Mutating a nanobody against a glycerophosphodiester phosphodiesterase

The target was a glycerophosphodiester phosphodiesterase from the TACK group of archaea, possibly one domain of the full protein: MVFVIGHRGAKAYEPENTLRSLARALTFGVDAVEVDVRACKDGALVVIHDETVDRTTNGKGKVKDLTLNQLKRLDAGMGEKIPLLSEVLDFVKGKSMLLIEIKEKGIEDRVVKEVIDRDMLGDVVFISFYHTSIAKVKDLAPKSKTGIIFTCEPVDPADLAVKAKAEVLLPSYMTLTEHVVKKAHEKGLMVYTWVLNKPEEIIAALELGVDGFASDKPDLAVKYAKKQRTLLTW

The starting binder was a nanobody (VHH) of 113 residues: DVQLQASGGGSVQAGGSLRLSCVASQNFNSKSEWGWYRQVPGSQRERVALIVWEFTSSAGSVEGRFTISRDNAKNSIYLQMNNLKPEDSAVYYCRANDRGPYWGQGTQVTVSS

Predicted starting complex, target first:
Amino acid sequence: MVFVIGHRGAKAYEPENTLRSLARALTFGVDAVEVDVRACKDGALVVIHDETVDRTTNGKGKVKDLTLNQLKRLDAGMGEKIPLLSEVLDFVKGKSMLLIEIKEKGIEDRVVKEVIDRDMLGDVVFISFYHTSIAKVKDLAPKSKTGIIFTCEPVDPADLAVKAKAEVLLPSYMTLTEHVVKKAHEKGLMVYTWVLNKPEEIIAALELGVDGFASDKPDLAVKYAKKQRTLLTW
Amino acid sequence: DVQLQASGGGSVQAGGSLRLSCVASQNFNSKSEWGWYRQVPGSQRERVALIVWEFTSSAGSVEGRFTISRDNAKNSIYLQMNNLKPEDSAVYYCRANDRGPYWGQGTQVTVSS
Repeated sequence: MVFVIGHRGAKAYEPENTLRSLARALTFGVDAVEVDVRACKDGALVVIHDETVDRTTNGKGKVKDLTLNQLKRLDAGMGEKIPLLSEVLDFVKGKSMLLIEIKEKGIEDRVVKEVIDRDMLGDVVFISFYHTSIAKVKDLAPKSKTGIIFTCEPVDPADLAVKAKAEVLLPSYMTLTEHVVKKAHEKGLMVYTWVLNKPEEIIAALELGVDGFASDKPDLAVKYAKKQRTLLTW
Repeated sequence: DVQLQASGGGSVQAGGSLRLSCVASQNFNSKSEWGWYRQVPGSQRERVALIVWEFTSSAGSVEGRFTISRDNAKNSIYLQMNNLKPEDSAVYYCRANDRGPYWGQGTQVTVSS
């Protein structure tokens, strides 16, 4: 079964990383949605991809320099507010799996606590470009499911995940190879690639044997993941 | 203790229409997830329609024929079923999810040829 992930919700159709975007992705039948987490000035965990608010809101400035109150005044698109991680967790609970991308070091314990406090450890995958953050998440919560994100072509891709105690490799599609998938599977690890927005990309990744992928267009993703599944035997 | 009450099932000739209703005993968040599911004896329960916030979807087998809607003031959802076919005969269940799932009792829909 190929795992379909709505990237920042349904980024192609709704304001990314908003409850609206997550709701849209859920109606397309994704297996999971993915969000990005940072801390603001007063330490609150907020859902936003960039270090600044400039690209996705009507405001300007670094997330770390703005208080939660200042962030909540901003329009994140179509009248949406920048969510708290807690609001996202409460929203998706019982509806979908959630991939939480940790975008900065030093917030791992707070992210894990929010998930544990909601009894959602079995419903979440913690992911990051900071492989040391992923190792820290596993130390804080040994039963957590975790993944390492990368854009390089590692000589030993499975070893990167094993050393971080992660279960999932998340290579960029631009550097995804049959070698990455083969090495991951030899160690019982999963591969979720990103971001696939075209039918030809989805088909190619499925032929390489990925276990899942993230898309900005989760309707397209579900359509082709189901279509490819009916054409393949396993 | 939340209760969902499904109603509106019955017998109808092929090509006909029915409207199912589902009412919750307490108010849910206006962005909550609701759905309609159906089950034929010997089969798994399948989802036929979903609403989350203002967004809707329906299963391919009923696309263009079934429409889910929500009335937040009445704490209710509906399933408008048009151009019914014998293969639509099933027990229909509503489901609501607001921090955990709740299921309604089934309502029988029987479509005769």

The site comprised the target's helical residues Leu19, Arg20, Ala23, Arg24, Leu26, Thr27 and Phe91, together with its loop residues Glu14, Glu80, Lys93, Gly94, Lys95, Leu232, Thr233 and Trp234. At the start, the nanobody's CDR2 lay against the helix running through target Ala23, while CDR1 and CDR3 reached target Lys95 and Gly94, respectively. Residues are numbered sequentially along each chain, without an antibody numbering scheme.

All structures and binding effects described here were computed, and none was measured. Each mutant was made from the best design so far, called the parent, and compared with it.

Mutant 1. Val52→Tyr changed a CDR2 residue that packed against Ala23, Leu26 and Thr27 of the target helix. The mutant was predicted to bind far less avidly than the parent and was dropped. No reliable binding pose emerged. Valine is compact, and a phenol ring probably needed more room than this spot against the helix allowed.

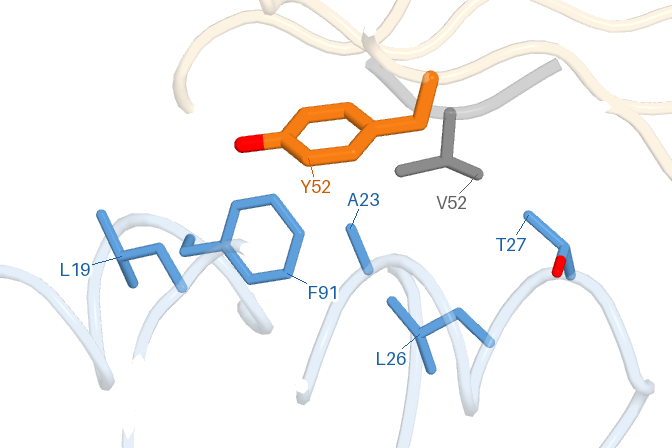
Val52→Tyr near target Ala23, Leu26 and Thr27, with the old side chain in gray, the new one in orange and target residues in blue. The close-ups each come from a single predicted structure, whose polar contacts are dashed; the description keeps to bonds found in a majority of the models.

Mutant 2. Glu54→Val in CDR2 was paired with Arg99→Tyr in CDR3. Glu54 formed a salt bridge with target Arg20, whereas Arg99 had no lasting contact with the target. The model suggested that the pair left affinity much lower than before, so neither mutation was kept. The complex could not be modelled with confidence. Valine cannot pair with an arginine's charge, which made the missing salt bridge a plausible cause, although Tyr99 may also have contributed.

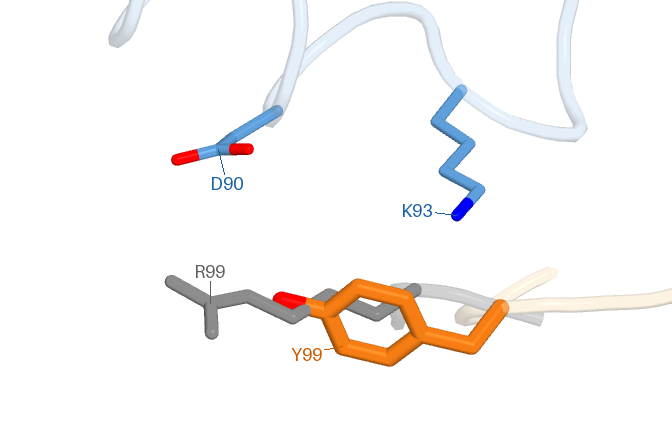
Arg99→Tyr, shown with target Asp90 and Lys93.

Mutant 3. Phe55→Tyr and Ser57→Gly both fell in CDR2. Phe55 lay against target Glu14, Arg20, Ala23, Arg24 and Thr27; Ser57 touched target Thr27 and hydrogen-bonded to its backbone. Given these mutations, the variant was expected to bind about as well as the parent, which stayed in place. In a shifted pose, Tyr55 kept the ring's packing partners and added hydrogen bonds to target Glu14 and Arg20. Gly57 only grazed target Thr27 and Trp234, and the binder's Leu50 settled against that threonine. Gains and losses may have cancelled, or each may have mattered little.

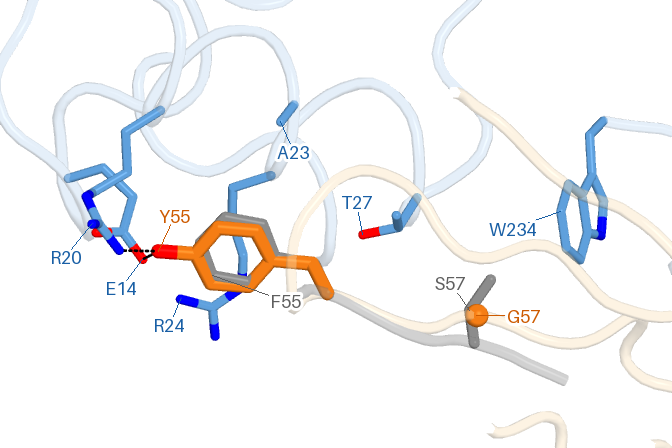
Phe55→Tyr and Ser57→Gly, with target Glu14, Arg20, Ala23, Arg24, Thr27 and Trp234.

Mutant 4. Trp53→Glu and Phe55→Gln replaced both aromatic residues of this CDR2 stretch. Trp53 rested on target Leu19, Arg20, Ala23 and Glu80, and Phe55 covered the adjoining surface from Glu14 to Thr27. Together the mutations sharply lowered predicted affinity, and they were discarded. The model found no convincing pose. Flexible polar side chains probably could not replace the broad faces of the rings, and Glu53 may have been repelled by target Glu80.

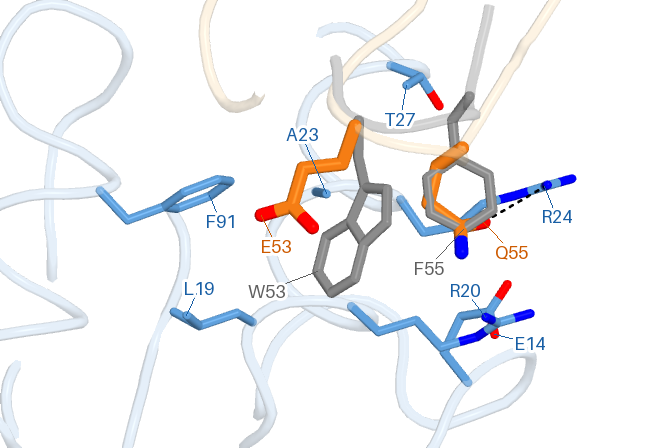
Trp53→Glu and Phe55→Gln, with target Glu14, Leu19, Arg20, Ala23, Arg24 and Thr27.

Mutant 5. Leu50→Tyr enlarged a CDR2 residue that only brushed target Leu26 and Thr27. This mutant was predicted to bind much less avidly than the parent and was set aside. It had no dependable pose, and the leucine's faint contacts did not explain so large an effect. One possibility was that the ring crowded the target or disturbed the binder's own loop.

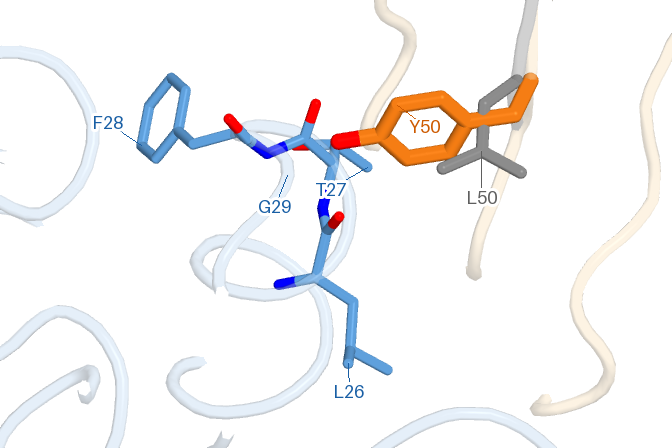
Leu50→Tyr, laid onto the parent's pose beside target Leu26, Thr27, Phe28 and Gly29.

Mutant 6. Phe55→Leu in CDR2 came with Asn97→Pro in CDR3. Phe55 spanned the target surface around Arg20, Ala23 and Arg24, while Asn97 touched target Gly94 and hydrogen-bonded to its backbone. The model put affinity far lower than before, and the parent was retained. No pose could be trusted. Leucine is hydrophobic but lacks a flat ring, and proline restricts the backbone and offers no hydrogen-bond donor, so either could have been responsible.

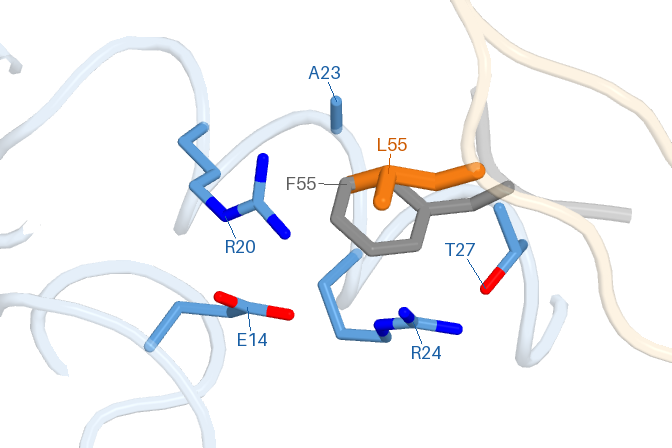
Phe55→Leu, with target Glu14, Arg20, Ala23, Arg24 and Thr27.

Mutant 7. Trp53→Tyr was combined with Asn97→Met. The tryptophan packed against target Leu19, Arg20, Ala23 and Glu80, and the asparagine bonded to the backbone of target Gly94. With these mutations, the variant was expected to surpass the parent in binding, and it became the new parent. Tyr53 kept the same packing partners and added hydrogen bonds to target Glu80 and the backbone of Arg20. Met97 lightly touched target Lys93 and Lys95. As the pose shifted, the binder's Val52 left target Leu26 and Thr27, and Ser57 lost its hydrogen bond. A ring bearing a hydroxyl seemed well suited to this partly polar surface, but the gain could not be assigned to either mutation alone.

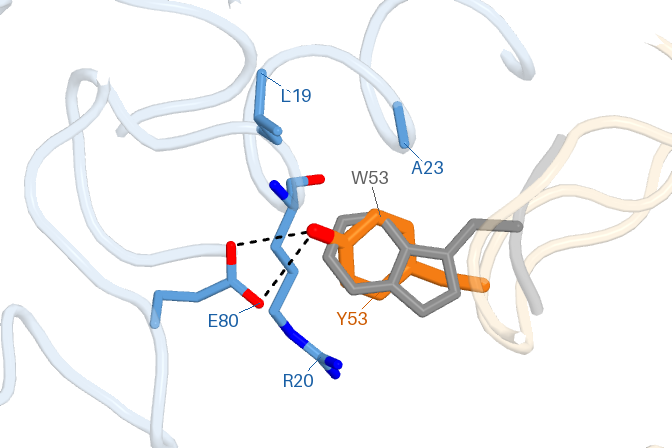
Trp53→Tyr, with target Leu19, Arg20, Ala23 and Glu80.

Mutant 8. Glu54→Lys reversed the charge of the CDR2 residue that formed the salt bridge with target Arg20. The mutation greatly lowered predicted affinity and was not kept. Lys54 placed a positive charge near the arginine, and the neighbouring Tyr53 lost its packing on target Leu19 and Ala23 and its bond to the Arg20 backbone. New contacts from the binder's Lys31 to target Leu19, and from Val52 to target Leu26 and Thr27, did not compensate. Taken with mutant 2, this suggested that position 54 needed a negative charge.

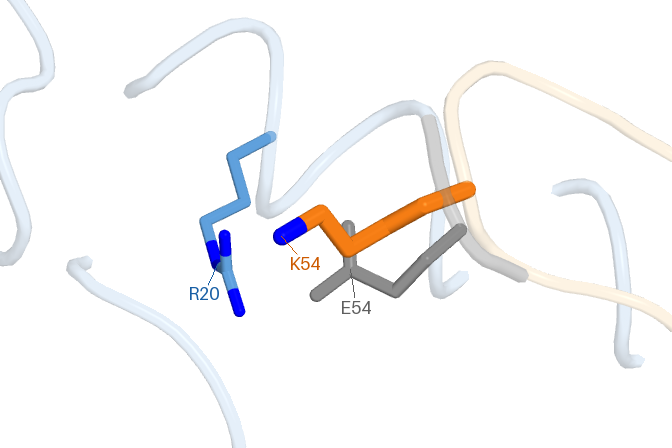
Glu54→Lys beside target Arg20.

Mutant 9. Tyr53→Leu altered the CDR2 residue that packed on target Leu19, Arg20, Ala23 and Glu80 and hydrogen-bonded to Arg20 and Glu80. The mutant was predicted to bind far less avidly than the parent, so Tyr53 stayed. No credible pose was obtained. Since tryptophan had supported a pose here without those hydrogen bonds, the loss of a large ring probably mattered as well as the loss of the hydroxyl.

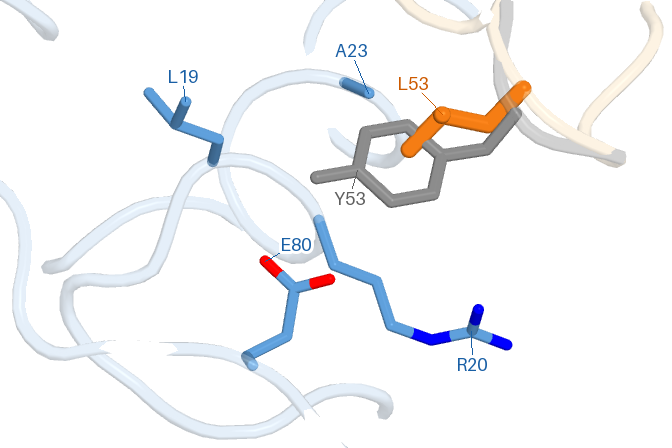
Tyr53→Leu, with target Leu19, Arg20, Ala23 and Glu80.

Mutant 10. Tyr53→Ile and Phe55→Glu changed the CDR2 rings that flanked target Arg20 and Ala23, with Tyr53 also reaching target Glu80 and Phe55 reaching Glu14, Arg24 and Thr27. The model suggested that the pair left affinity much lower, and both mutations were dropped. The binder could not be placed with confidence. A glutamate might have paired with the nearby target arginines, but any such attraction apparently failed to make up for removing both rings.

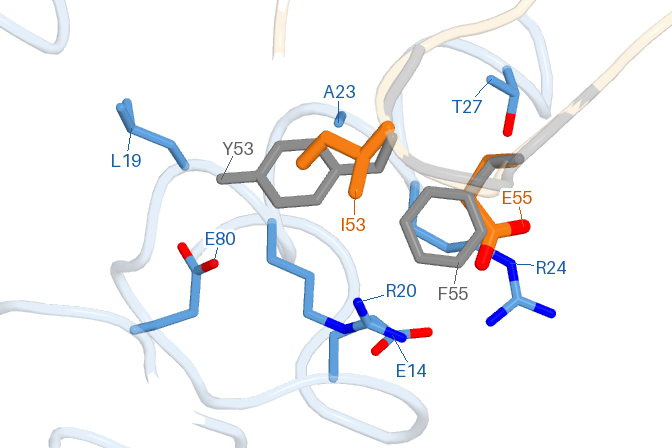
Tyr53→Ile and Phe55→Glu, laid onto the parent's pose with target Glu14, Leu19, Arg20, Ala23, Arg24, Thr27 and Glu80.

Mutant 11. Tyr53→Met was paired with Ser57→Leu, also in CDR2. Tyr53 packed and hydrogen-bonded between target Leu19 and Glu80, and Ser57 rested on target Thr27. Given both mutations, the variant was expected to fall well short of the parent in binding, and it went no further. Its pose was unresolved. Methionine is long but has neither a rigid face nor a hydroxyl, and leucine may have been too bulky beside the threonine; the two effects could not be separated.

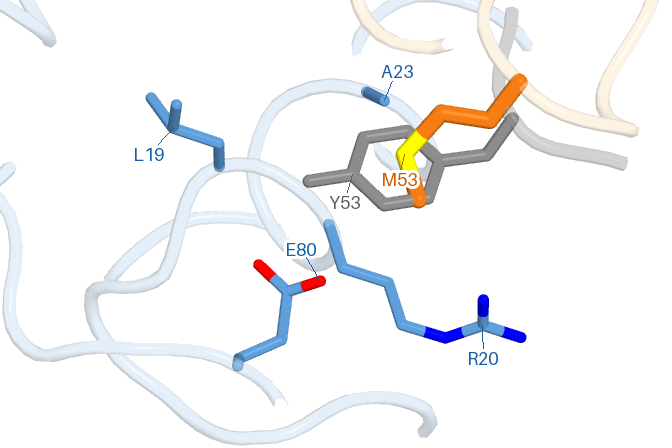
Tyr53→Met, with target Leu19, Arg20, Ala23 and Glu80.

Mutant 12. Tyr53→Arg put a positive charge where the tyrosine had hydrogen-bonded to target Glu80 and the Arg20 backbone. This cut predicted affinity steeply, and the parent was unchanged. In a shifted pose, Arg53 formed a salt bridge with target Glu80 and packed on Arg20 and Ala23, but no longer on Leu19. The binder's Val52 and Ser57 regained their earlier interactions with target Thr27. The new charge also sat close to that of target Arg20, and this repulsion, along with the missing ring, probably outweighed the salt bridge.

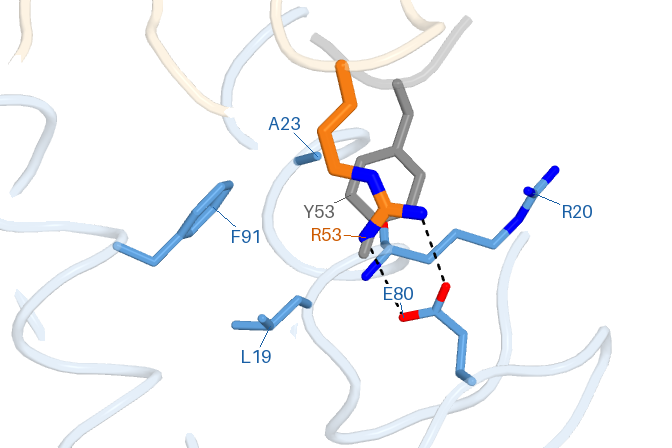
Tyr53→Arg, with target Leu19, Arg20, Ala23, Glu80 and Phe91.

Mutant 13. Ser32→Asp changed a CDR1 residue that had no consistent contact with the target. The mutant was predicted to bind more avidly than the parent and took its place. Asp32 formed a salt bridge with target Lys95. The likely explanation was that the carboxylate added an attraction to this loop lysine without sacrificing an existing contact.

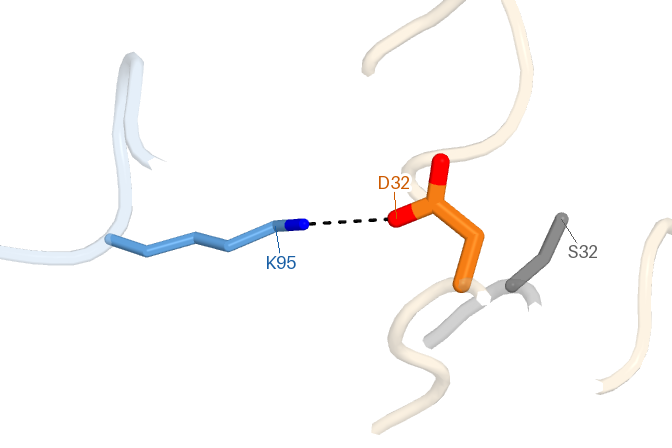
Ser32→Asp beside target Lys95.

Mutant 14. Val52→Ile and Thr56→Ile were made together in CDR2. In this parent, Val52 packed on target Ala23 and Phe91, while Thr56 only skimmed target Thr27. The model suggested that the pair left affinity higher than before, and both were carried forward. Ile52 kept the valine's partners and also reached target Leu26 and Thr27, whereas Ile56 remained marginal. One extra carbon may have filled a space too tight for the tyrosine of mutant 1. The contacts pointed to position 52, although neither mutation was tested alone.

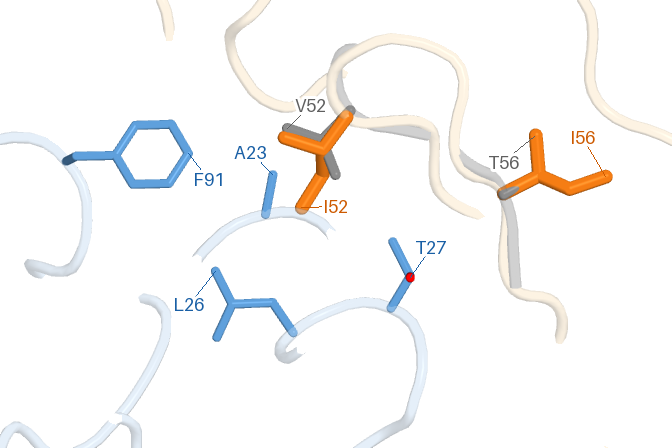
Val52→Ile and Thr56→Ile, with target Ala23, Leu26, Thr27 and Phe91.

Mutant 15. Ser57→Gly removed a CDR2 side chain that, in this parent, packed on target Thr27 and once more hydrogen-bonded to its backbone. Given this mutation, the variant was expected to outdo the parent in binding, and it became the next parent. Gly57 made only glancing contact with target Thr27 and Trp234. Elsewhere, the binder's Arg95 gained a hydrogen bond to the backbone of target Gly94, and Asp32 lost a contact with target Phe91. The local contacts did not explain the gain, though glycine may have let the loop settle more comfortably. The same mutation had brought no net benefit in mutant 3, alongside Phe55→Tyr and in a different parent.

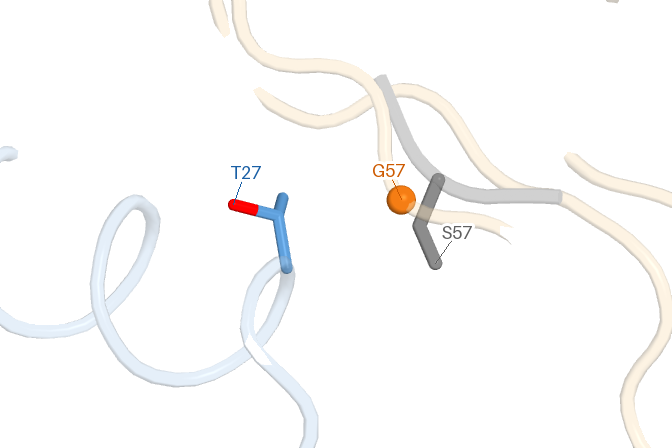
Ser57→Gly beside target Thr27.

Mutant 16. Tyr53→Leu was combined with Phe55→Val. The tyrosine still bridged target Leu19, Arg20, Ala23 and Glu80, and the phenylalanine still covered target Glu14, Arg20, Ala23, Arg24 and Thr27. The mutations lowered predicted affinity by a wide margin and were rejected. Leu53 touched target Leu19, Ala23 and Phe91, while Val55 reached only Ala23 and Arg24. The backbone of the binder's Ile56 gained a hydrogen bond to target Arg24, but the salt bridges from Asp32 and Glu54 disappeared, as did the hydrogen bond from binder Arg95. The rings thus seemed to hold the binder where its polar contacts could form.

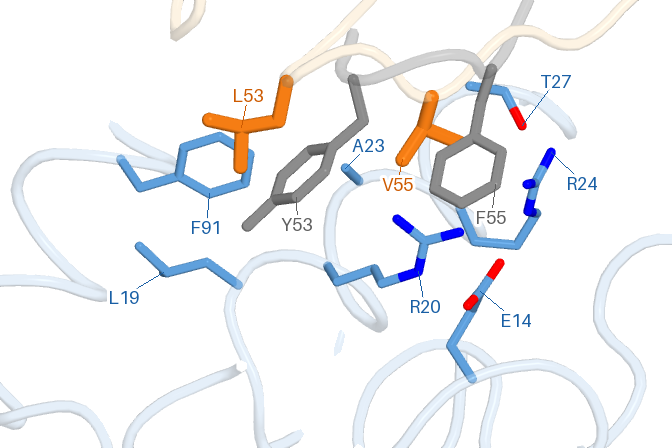
Tyr53→Leu and Phe55→Val, with target Glu14, Leu19, Arg20, Ala23, Arg24, Thr27 and Phe91.

Mutant 17. Tyr53→Leu was made alone in the current parent, where the tyrosine packed on the target helix and hydrogen-bonded to target Glu80 and the Arg20 backbone. The mutant was predicted to bind less avidly than the parent and was not kept. Leu53 touched only target Arg20 and Ala23, and both hydrogen bonds were gone. The loss was milder than in mutant 9, perhaps because the intervening mutations helped hold the pose. It was also milder than in mutant 16, which suggested that Phe55→Val had carried a cost of its own.

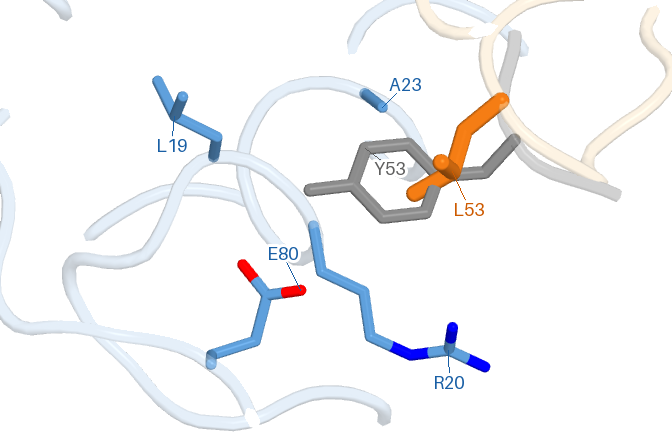
Tyr53→Leu, with target Leu19, Arg20, Ala23 and Glu80.

The best design overall was mutant 15: DVQLQASGGGSVQAGGSLRLSCVASQNFNSKDEWGWYRQVPGSQRERVALIIYEFIGSAGSVEGRFTISRDNAKNSIYLQMNNLKPEDSAVYYCRAMDRGPYWGQGTQVTVSS

It carried Ser32→Asp, Val52→Ile, Trp53→Tyr, Thr56→Ile, Ser57→Gly and Asn97→Met. It was predicted to bind far better than the starting nanobody, and its interface was modelled with confidence.

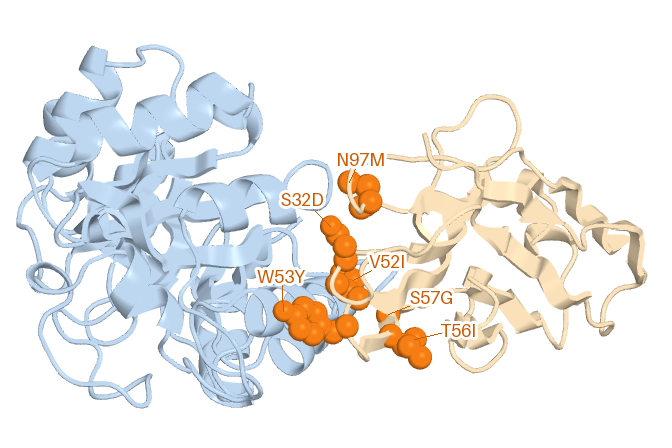
The whole final complex, with the target in pale blue, the binder in pale orange and the side chains that differ from the start as orange spheres.

The predictions favored a binder that centered CDR2 on the target helix from Leu19 to Thr27, with aromatic rings at positions 53 and 55. Tyrosine suited position 53, where it could both pack on the helix and hydrogen-bond to target Glu80 and the Arg20 backbone. Phenylalanine suited position 55, and tyrosine appeared tolerable there. Beside the rings, the preferred designs had a medium-sized branched side chain, isoleucine, at 52 against target Ala23, Leu26, Thr27 and Phe91, with leucine at 50 and glycine at 57.

Around this core, the predictions favored acidic residues facing the target's positive charges: Glu54 for Arg20 and Asp32 for Lys95. The binder's Arg95, Met97 and framework Arg47 also engaged the target's Gly94–Lys95 loop, and Arg47 and Leu50 packed on target Trp234, though the individual worth of these contacts was not established. The changes to avoid, according to the predictions, were a nonaromatic side chain at 53 or 55, a positive charge at 53 or 54 near target Arg20, and a bulky tyrosine at 50 or 52.